# Supplementary Note: Substitutions in an Antibody Fv Facing a PqqD Family Protein

An arginine in an exposed loop is the most distinctive feature of this site. It sits directly after an aspartate, so opposite charges lie side by side, and a mostly nonpolar strand follows. The target is a PqqD family protein from Streptomyces, and the binder is an antibody Fv made of VH and VL. Structures and outcomes alike are computed, not measured, and experiments could disagree with them.

Target: MPLADTRRLRLVGSLHLQPGPEGTAQVVDDRTFTAAHVNTSARILLEALREPRTQEDLQAIFAKAADCSQKETVGPVARLVEELVEYGWVEEVDGEA

Starting design, VH then VL: VH: QVQLLESGAELARPGASVKLSCKASGYTFTDAYYQWVRQRPGQGLEWIGAIDAGSGSTRYSQKFKGKATLTADTSSSTASMQLSSLASEDSAVYYCARNEYLKQYWGQGTSVTVSS VL: DIQMTQSPSSLSASLGGKVTITCKANQDIYQGIAWYQHKPGKGPRLLIYYASRLLSGISSRFSGSGSGRDYSFSISNLEPEDAATYYCLQTYTLSQTFGGGTKLEIK

Backbone model:
Amino acid sequence: MPLADTRRLRLVGSLHLQPGPEGTAQVVDDRTFTAAHVNTSARILLEALREPRTQEDLQAIFAKAADCSQKETVGPVARLVEELVEYGWVEEVDGEA
Amino acid sequence: QVQLLESGAELARPGASVKLSCKASGYTFTDAYYQWVRQRPGQGLEWIGAIDAGSGSTRYSQKFKGKATLTADTSSSTASMQLSSLASEDSAVYYCARNEYLKQYWGQGTSVTVSS
Amino acid sequence: DIQMTQSPSSLSASLGGKVTITCKANQDIYQGIAWYQHKPGKGPRLLIYYASRLLSGISSRFSGSGSGRDYSFSISNLEPEDAATYYCLQTYTLSQTFGGGTKLEIK
Repeated sequence: MPLADTRRLRLVGSLHLQPGPEGTAQVVDDRTFTAAHVNTSARILLEALREPRTQEDLQAIFAKAADCSQKETVGPVARLVEELVEYGWVEEVDGEA
Repeated sequence: QVQLLESGAELARPGASVKLSCKASGYTFTDAYYQWVRQRPGQGLEWIGAIDAGSGSTRYSQKFKGKATLTADTSSSTASMQLSSLASEDSAVYYCARNEYLKQYWGQGTSVTVSS
Repeated sequence: DIQMTQSPSSLSASLGGKVTITCKANQDIYQGIAWYQHKPGKGPRLLIYYASRLLSGISSRFSGSGSGRDYSFSISNLEPEDAATYYCLQTYTLSQTFGGGTKLEIK
């Protein structure tokens, strides 16, 4: 995945997030007709991505949720974003229109 | 209404490759998600893989990794599947499907026969 | 890949009746399951996804339920056009898996 920190990311429009137990979530996709269960880390980022966000925005959000420094989240957020893009759940947003 | 125009029946020799196509009519190609399924004679359905035509992202059944290659060509509005290293067990009817938000359309199937 | 064990492999039922088909996964799939109808000479037809969610335009005579590893699909008030082979498809992982299918005959 590219490391350009100015790019904004968001959920693809066909996703529904439903709360799960202990901070998890279910993801249902009304275009692909697939569903999955995600852990707390993935839920935090997916919820944040209901609005367009940069990776730096996500690092700050994840750091606050995990009660750790933002620098500690750089690697984990990058890996998780890469996975969510591969799953087809997160997309890059063109520049502001 | 979206219609899927599938490529015609294929007869191939073992070890050859074939390319099946699935062309959507109308003006909706770039938002589509395509998937491919087959049915061998006397057997059930097998899921092969899928491609998001907009992003180019693909996913494959483990069985078909290295066997099937999915592509989408925006200039021709066509999703394609190449099957390589054909063997007799690849003889089957192959179906494509096109997904949109809350809708799914299927082709009627393309027969592939691998002879010795 | 996740294995899906579908049963029965075939069944026969009367018009107006009800049938139930089951699929069992070899691990939890968290309702990541769809149900398909397939008739000879036609492409498959999606009926239900996310275990119980009917696709728009599909009759409410079709229903699905289940959780964990165990899922069920039912057709009520059977009609002649329900004669088909039915498949579950696990959609939880990127590498999806069909069950073995259930051939339904209408007497």

Numbering is sequential along each chain shown. The arginine is the target's Arg31, and its neighbor is Asp30. In the starting design, VH Asp52 forms a salt bridge with Arg31 and VL Arg53 forms one with Asp30. VL Tyr49 hydrogen-bonds to Asp30 and lies against the target's Phe33. The VL loops cover the strand from Phe33 to His37, while the CDR-H2 of VH approaches the helical residues Val85 and Glu86. Each candidate below is compared with the running best, which at first is this starting design.

## Arginine in place of VH Ser57

In the presence of arginine in place of VH Ser57, binding to the target appears enhanced in the model, and the candidate becomes the running best. In CDR-H2, Ser57 makes only loose contact with the target's Glu86. Arg57 hydrogen-bonds to the backbone of Val85 and Glu86 and lies along Glu86, while VH Arg59 gains a hydrogen bond to the Glu86 backbone. A long, positively charged side chain probably suits this acidic edge better than a short neutral one.

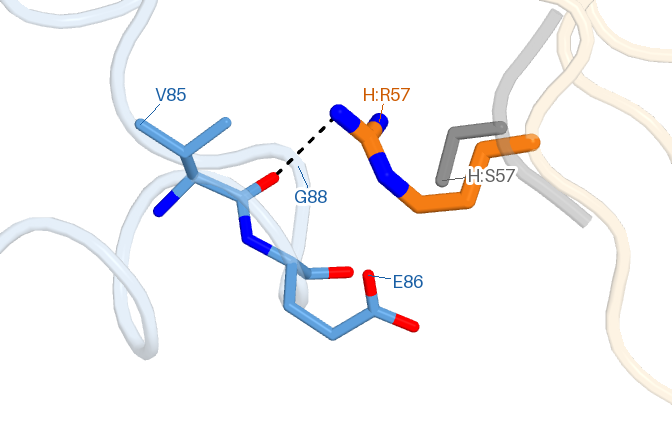
Arginine in place of VH Ser57 near the target's Val85, Glu86 and Gly88, with the old side chain in gray, the new one in orange and target residues in blue. Here and below, any dashes link polar atoms that lie close in one sampled model; the text follows the consensus of the predictions, so the two can differ.

## Glycine in place of VH Arg59, proline in place of VL Tyr30, isoleucine in place of VL Tyr50

The variant with glycine in place of VH Arg59, proline in place of VL Tyr30 and isoleucine in place of VL Tyr50 was built from the running best. Toward the target, it is predicted to be much the weaker binder, and the running best stands. Arg59 had hydrogen-bonded to the backbone of the target's Glu86 and Tyr87; Gly59 has no side chain to do so, and the Arg57 contacts disappear too. Ile50 meets Thr34 and Ala35 but loses Tyr50's hydrogen bond to Gln18. Pro30 still touches His37. Losing polar side chains may explain the drop, though the three effects cannot be separated.

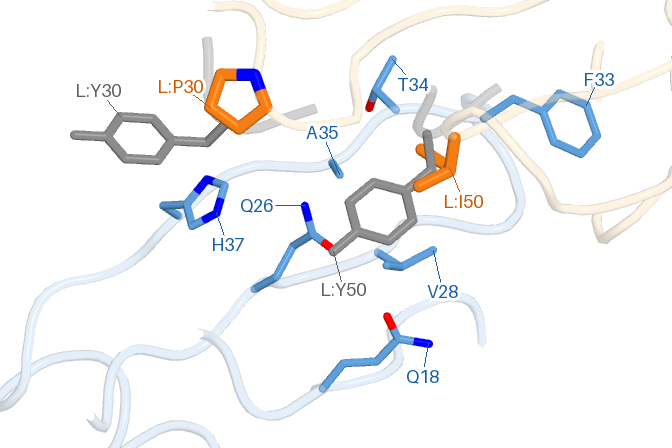
Proline in place of VL Tyr30 and isoleucine in place of VL Tyr50, facing the target's Gln26, Val28, Thr34, Ala35 and His37.

## Isoleucine in place of VL Thr91

The computed verdict on isoleucine in place of VL Thr91 is reduced binding, so the running best is unchanged. This CDR-L3 residue lies against the target's Thr34 before and after the substitution. Ile91 also gains a backbone-to-backbone hydrogen bond with Ala35, and VH Asn99 gains one to the Thr32 backbone. The contacts therefore do not explain the loss.

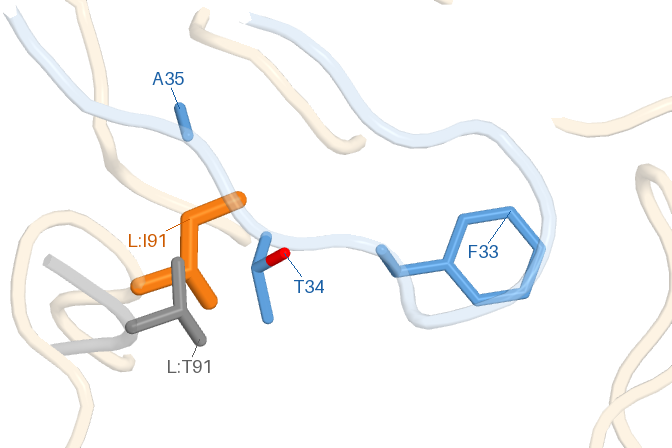
Isoleucine in place of VL Thr91 beside the target's Phe33, Thr34 and Ala35.

## Leucine in place of VH Tyr33, asparagine in place of VL Gly32, isoleucine in place of VL Gln96

In the presence of leucine in place of VH Tyr33, asparagine in place of VL Gly32 and isoleucine in place of VL Gln96, binding to the target appears greatly diminished in the model. The running best is kept. Previously, Tyr33 in CDR-H1 rested on the target's Thr32, while Gly32 in CDR-L1 and Gln96 in CDR-L3 only grazed Ala35 and Thr34. The new side chains cannot be placed reliably, so there are no contacts to compare. Leu33 does lack tyrosine's ring and hydroxyl, which may matter, but no single substitution can be blamed.

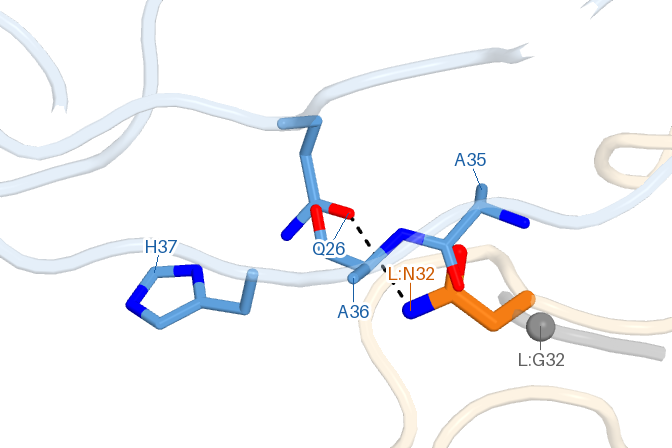
Asparagine in place of VL Gly32 near the target's Gln26, Ala35, Ala36 and His37.

## Isoleucine in place of VH Gln104

The variant with isoleucine in place of VH Gln104 was built from the running best. Toward the target, it is predicted to be neither stronger nor weaker, and it is not carried forward. Gln104, late in CDR-H3, skims the target's Phe33; Ile104 settles firmly against that ring. The closer nonpolar contact makes chemical sense, yet it brings no predicted gain, perhaps because Phe33 is already well covered by other binder residues.

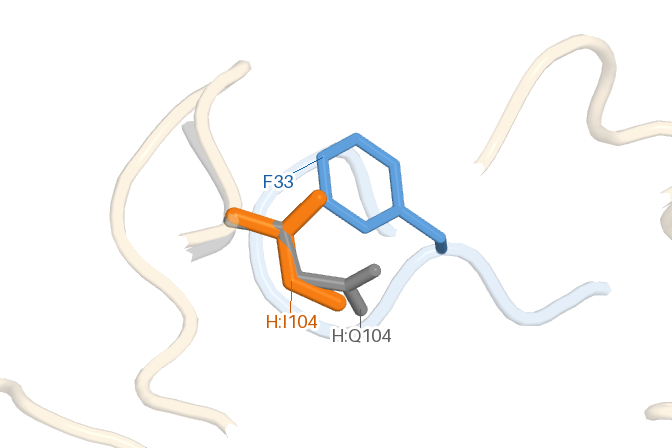
Isoleucine in place of VH Gln104 against the target's Phe33.

## Leucine in place of VH Tyr33, glutamate in place of VL Gly32, aspartate in place of VL Tyr49

The computed verdict on leucine in place of VH Tyr33, glutamate in place of VL Gly32 and aspartate in place of VL Tyr49 is strongly reduced binding. The running best stays in place. Tyr49, a VL framework residue, had covered the target's Val28 and Phe33 and hydrogen-bonded to Asp30. None of the three replacements can be placed with confidence. Asp49 would bring a negative charge towards the target's negative Asp30, a likely handicap, but the shared result cannot be assigned to it.

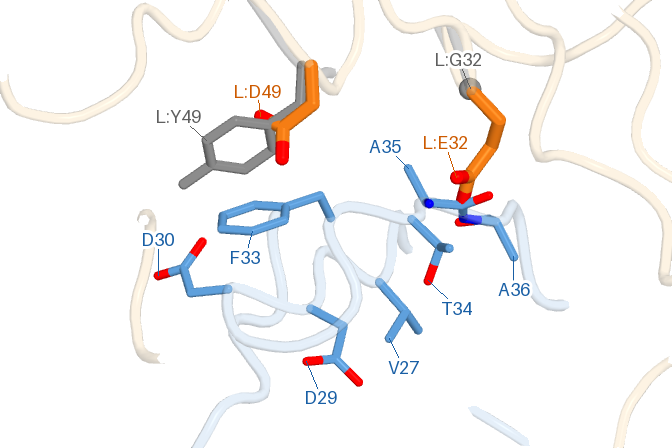
Glutamate in place of VL Gly32 and aspartate in place of VL Tyr49, laid onto the earlier design's pose near the target's Asp30, Phe33, Ala35 and Ala36.

## Methionine in place of VL Tyr30

In the presence of methionine in place of VL Tyr30, binding to the target appears diminished in the model, and the running best remains. In CDR-L1, Met30 still lies against the target's His37, and its backbone gains a hydrogen bond to Gln26. VL Tyr50 also reaches Gln26. The contact list thus looks richer, not poorer, and does not account for the result; the loss of tyrosine's ring and hydroxyl is one possible cause.

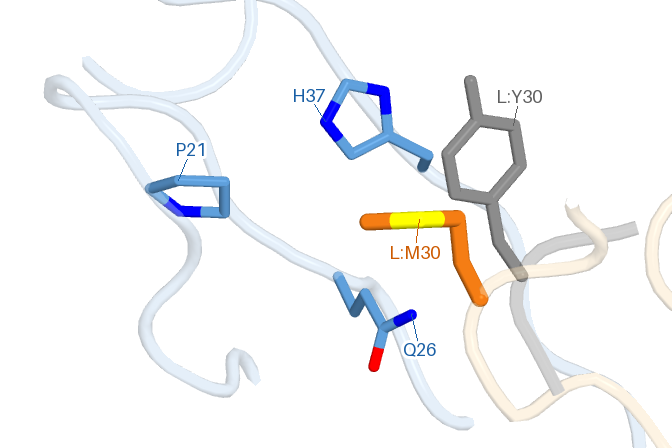
Methionine in place of VL Tyr30 near the target's Pro21, Gln26 and His37.

## Tyrosine in place of VH Ala32, phenylalanine in place of VL Tyr30, asparagine in place of VL Tyr50

The variant with tyrosine in place of VH Ala32, phenylalanine in place of VL Tyr30 and asparagine in place of VL Tyr50 was built from the running best. Toward the target, it is predicted to be the weaker binder, and it is set aside. Tyr32 touches the target's Arg31 as loosely as Ala32 did. Phe30 keeps its place on His37 and gains a backbone hydrogen bond to Gln26. Asn50 still covers Val28 and Ala35 but exchanges a hydrogen bond to Gln18 for one to Gln26. Little is visibly lost, so the contacts leave the decline unexplained.

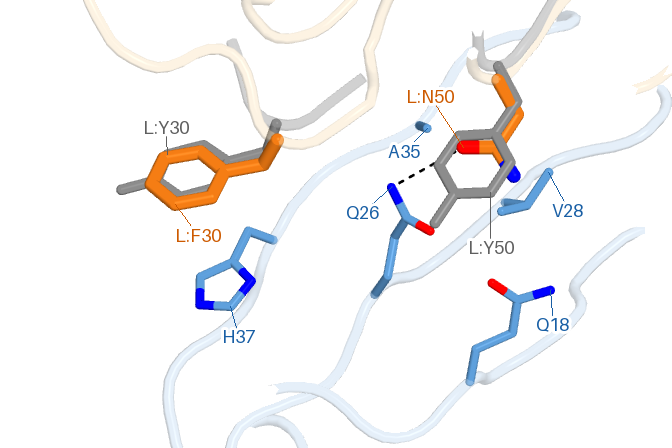
Phenylalanine in place of VL Tyr30 and asparagine in place of VL Tyr50 near the target's Gln18, Gln26, Val28, Ala35 and His37.

## Phenylalanine in place of VL Gly32

The computed verdict on phenylalanine in place of VL Gly32 is strongly reduced binding, and the running best holds. Gly32 only brushes the target's Ala35, and Phe32 has no reliable placement. Here the substitution stands alone, so the predicted loss belongs to it. A large ring where glycine had no side chain probably crowds the interface.

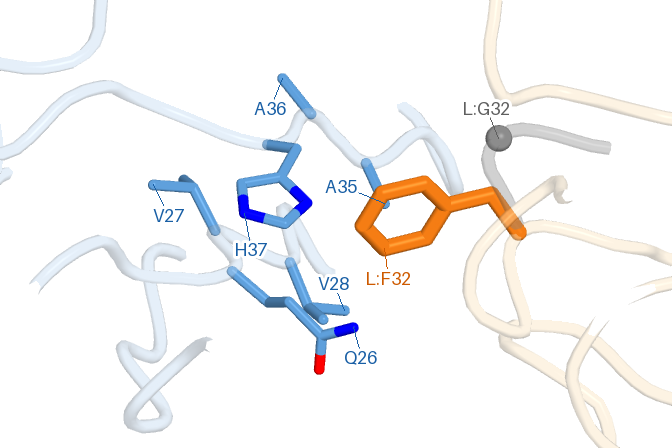
Phenylalanine in place of VL Gly32 near the target's Gln26, Val28, Ala35, Ala36 and His37.

## Threonine in place of VH Tyr101

In the presence of threonine in place of VH Tyr101, binding to the target appears enhanced in the model. This candidate, which retains VH Arg57, becomes the running best. In CDR-H3, Tyr101 had leaned on the target's Ser14 and Asp30, whereas Thr101 touches them and Arg31 only lightly. Elsewhere, the VL Tyr30 backbone gains a hydrogen bond to Gln26, and VL Tyr49 presses against Asp30. The smaller side chain may let neighboring residues settle better, though its own contacts do not show why it helps.

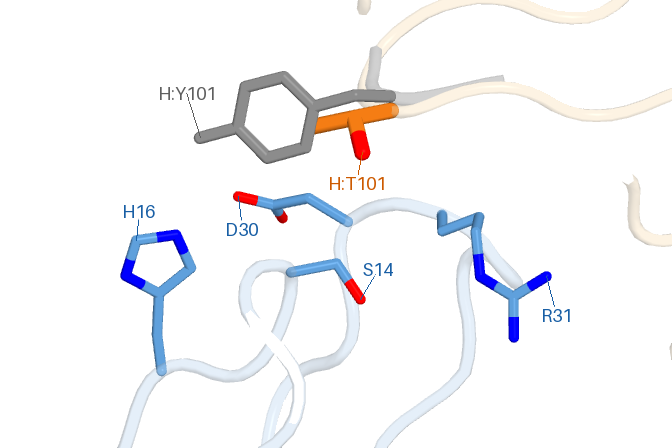
Threonine in place of VH Tyr101 near the target's Ser14, His16, Asp30 and Arg31.

## Asparagine in place of VH Gly54, serine in place of VH Arg57, proline in place of VH Thr101

The variant with asparagine in place of VH Gly54, serine in place of VH Arg57 and proline in place of VH Thr101 was built from the running best. Toward the target, it is predicted to be the weaker binder, and it is not adopted. Arg57 had bonded to the backbone of the target's Val85 and Glu86 and formed a salt bridge with Glu86; Ser57 only grazes both. Asn54 comes loosely near Glu91, and Pro101 rests on Arg31. Losing the charge at position 57 is a plausible cause, not an isolated one.

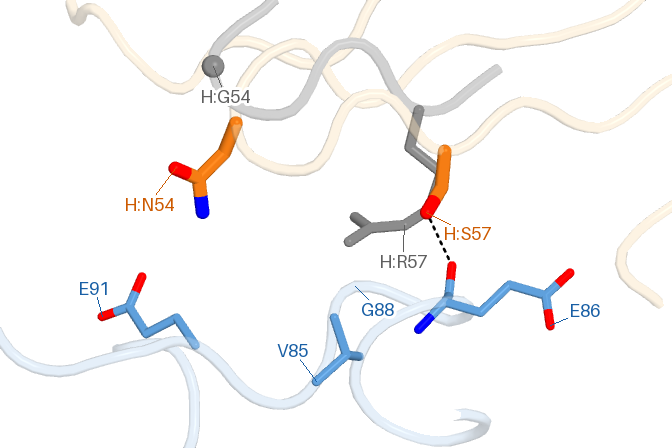
Asparagine in place of VH Gly54 and serine in place of VH Arg57 near the target's Val85, Glu86, Gly88 and Glu91.

## Aspartate in place of VH Asn99, isoleucine in place of VH Thr101, arginine in place of VL Tyr30

The computed verdict on aspartate in place of VH Asn99, isoleucine in place of VH Thr101 and arginine in place of VL Tyr30 is strongly reduced binding. The running best is retained. Asn99 had hydrogen-bonded to the backbone of the target's Arg31 and covered Phe33, while Tyr30 lay on His37. None of the new side chains has a dependable position. Two of them bring charge to places held by neutral residues, which may be costly, but the contributions remain mixed.

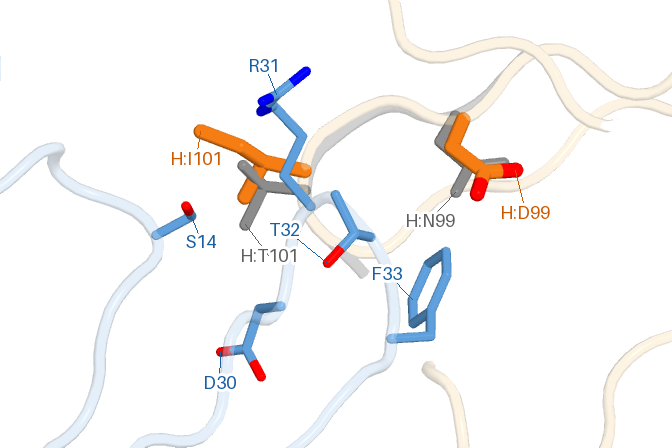
Aspartate in place of VH Asn99 and isoleucine in place of VH Thr101 near the target's Ser14, Asp30, Arg31, Thr32 and Phe33.

## Isoleucine in place of VL Thr91, with VH Thr101 present

In the presence of isoleucine in place of VL Thr91, binding to the target appears diminished in the model, now on the background that carries VH Thr101. The running best does not change. Ile91 again lies on the target's Thr34 and gains the backbone-to-backbone hydrogen bond with Ala35. This time VH Arg59 loses its hydrogen bonds to the backbone of Glu86 and Tyr87, which may contribute, although the same substitution also fell short earlier without that loss.

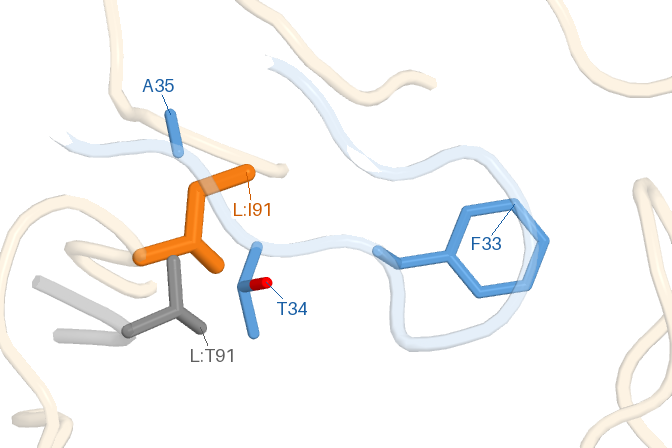
Isoleucine in place of VL Thr91, on the VH Thr101 background, beside the target's Phe33, Thr34 and Ala35.

## Threonine in place of VH Arg57, alanine in place of VH Glu100, valine in place of VL Leu55

The variant with threonine in place of VH Arg57, alanine in place of VH Glu100 and valine in place of VL Leu55 was built from the running best. Toward the target, it is predicted to be the weaker binder, so it is dropped. Thr57 merely grazes the target's Glu86, without the hydrogen bonds or salt bridge of Arg57. Val55 loses Leu55's hold on Phe33, while Ala100 keeps the same light contacts as Glu100. Shorter side chains at positions 57 and 55 probably reach less of the target.

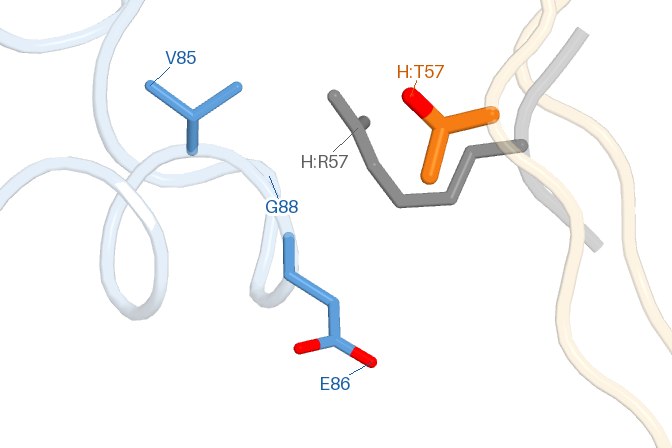
Threonine in place of VH Arg57 near the target's Val85, Glu86 and Gly88.

## Serine in place of VH Arg57, aspartate in place of VH Glu100, glycine in place of VH Leu102

The computed verdict on serine in place of VH Arg57, aspartate in place of VH Glu100 and glycine in place of VH Leu102 is reduced binding, and the running best stands. Ser57 keeps a hydrogen bond to the backbone of the target's Glu86 but loses the salt bridge. Gly102 keeps its backbone-to-backbone hydrogen bond with Asp30 but not leucine's side-chain contact. Asp100 changes little. The lost charge and lost side-chain bulk both fit the decline.

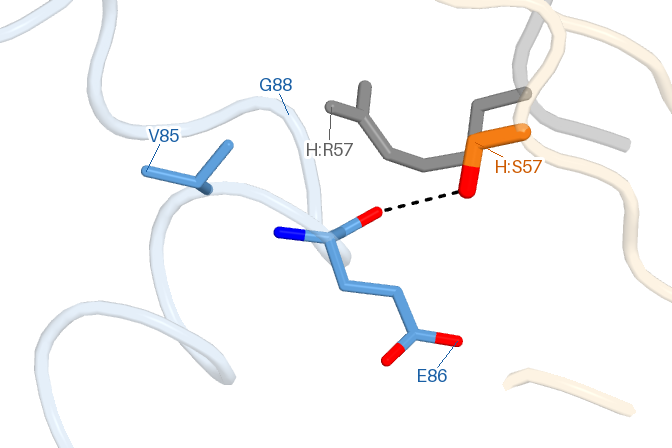
Serine in place of VH Arg57 near the target's Val85, Glu86 and Gly88.

## Asparagine in place of VL Tyr49

In the presence of asparagine in place of VL Tyr49, binding to the target appears greatly diminished in the model, and the running best is kept. Tyr49 had covered the target's Val28, Asp30 and Phe33 and hydrogen-bonded to Asp30; Asn49 only skims Phe33. VL Leu55 also loses Phe33, and VL Thr91 loses Thr34. Asparagine is polar but has no aromatic ring, which probably leaves this nonpolar patch poorly covered. As a lone substitution, it accounts for the whole predicted loss.

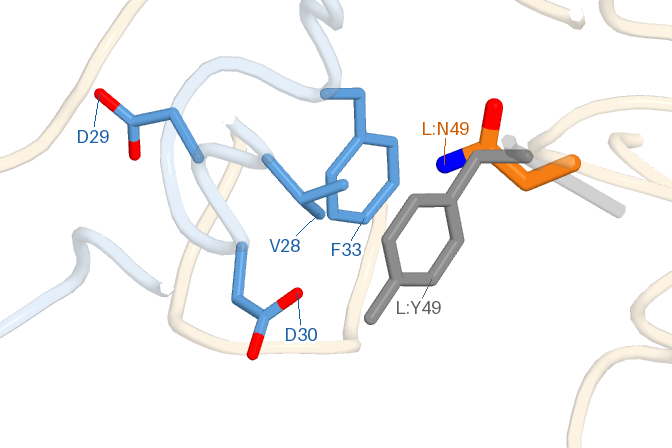
Asparagine in place of VL Tyr49 near the target's Val28, Asp29, Asp30 and Phe33.

## Asparagine in place of VL Tyr30, lysine in place of VL Arg53, histidine in place of VL Tyr92

The variant with asparagine in place of VL Tyr30, lysine in place of VL Arg53 and histidine in place of VL Tyr92 was built from the running best. Toward the target, it is predicted to be much the weaker binder, and it goes no further. Lys53 preserves the salt bridge with the target's Asp30, and Asn30 keeps its contacts with Gln26 and His37. His92, however, touches Ala36 and His37 only lightly where Tyr92 had lain against them. Reduced aromatic cover is a reasonable suspect, but the substitutions are not separated.

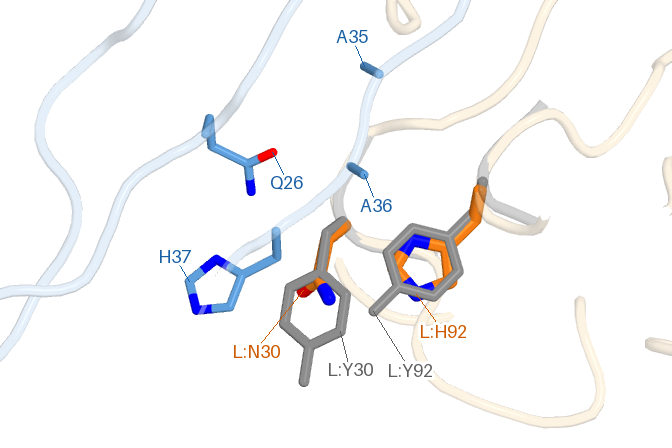
Asparagine in place of VL Tyr30 and histidine in place of VL Tyr92 near the target's Gln26, Ala35, Ala36 and His37.

## Isoleucine in place of VL Thr91, phenylalanine in place of VL Thr93, lysine in place of VL Leu94

The computed verdict on isoleucine in place of VL Thr91, phenylalanine in place of VL Thr93 and lysine in place of VL Leu94 is improved binding, and this candidate becomes the running best. Thr93 had no lasting contact with the target; Phe93 lies against Thr34, Ala36, Tyr87 and Trp89 and forms a backbone-to-backbone hydrogen bond with Ala35. Ile91 covers Thr34 and Ala35, and Lys94 lies on Tyr87. The large aromatic ring probably suits this nonpolar, aromatic surface, but the three substitutions share the credit.

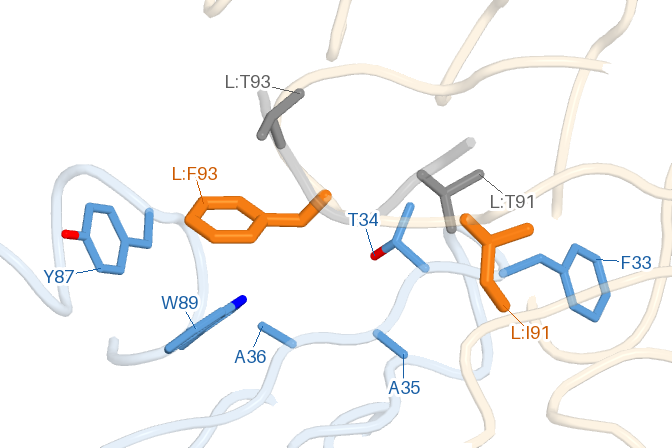
Isoleucine in place of VL Thr91 and phenylalanine in place of VL Thr93 near the target's Thr34, Ala35, Ala36, Tyr87 and Trp89.

## The final design

The last running best is the overall best, predicted to bind far better than the starting design. It carries VH Arg57 and Thr101 with VL Ile91, Phe93 and Lys94.

Final design, VH then VL: VH: QVQLLESGAELARPGASVKLSCKASGYTFTDAYYQWVRQRPGQGLEWIGAIDAGSGRTRYSQKFKGKATLTADTSSSTASMQLSSLASEDSAVYYCARNETLKQYWGQGTSVTVSS VL: DIQMTQSPSSLSASLGGKVTITCKANQDIYQGIAWYQHKPGKGPRLLIYYASRLLSGISSRFSGSGSGRDYSFSISNLEPEDAATYYCLQIYFKSQTFGGGTKLEIK

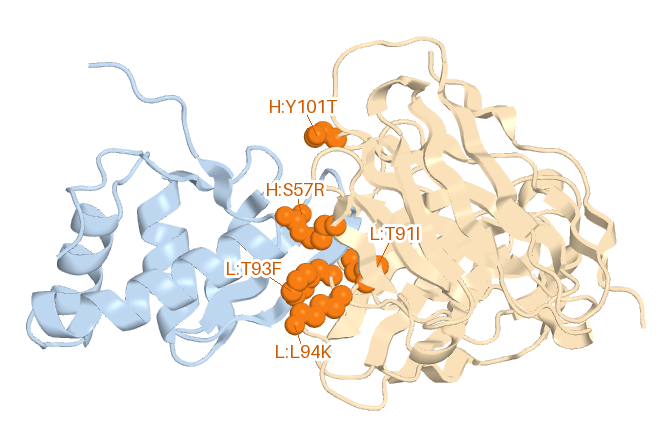
The whole final complex, with the target in pale blue, the binder in pale orange and the side chains that differ from the start as orange spheres.

## What this target wants from a binder

The predictions favor a binder that answers charge at the edges and covers the strand between them with aromatic and nonpolar side chains. At the target's Glu86, VH position 57 wants a long, positive side chain: arginine helps on its own, and both serine and threonine accompany losses, albeit alongside other substitutions. VH Arg59 supports the same edge. At the charged loop, VH Asp52 pairs with Arg31 and VL Arg53 with Asp30, and both pairings persist in the final design.

VL Tyr49 is the clearest aromatic requirement, since asparagine alone is predicted to cost a great deal there. VL Tyr30 is also best kept: methionine alone weakens the prediction, and every other replacement appears in a losing combination. VL Gly32 should stay small, as phenylalanine alone is strongly disfavored and the asparagine and glutamate combinations do no better. VH position 101 favors threonine over tyrosine, while proline and isoleucine remain confounded with other changes.

CDR-L3 calls for more caution. Isoleucine at VL position 91 is unfavorable alone on two backgrounds, yet belongs to the favorable trio with Phe93 and Lys94, so it is best considered only with those partners. More broadly, added contacts are no guarantee: isoleucine at VH position 104 gains a firm hold on the target's Phe33 without any predicted benefit.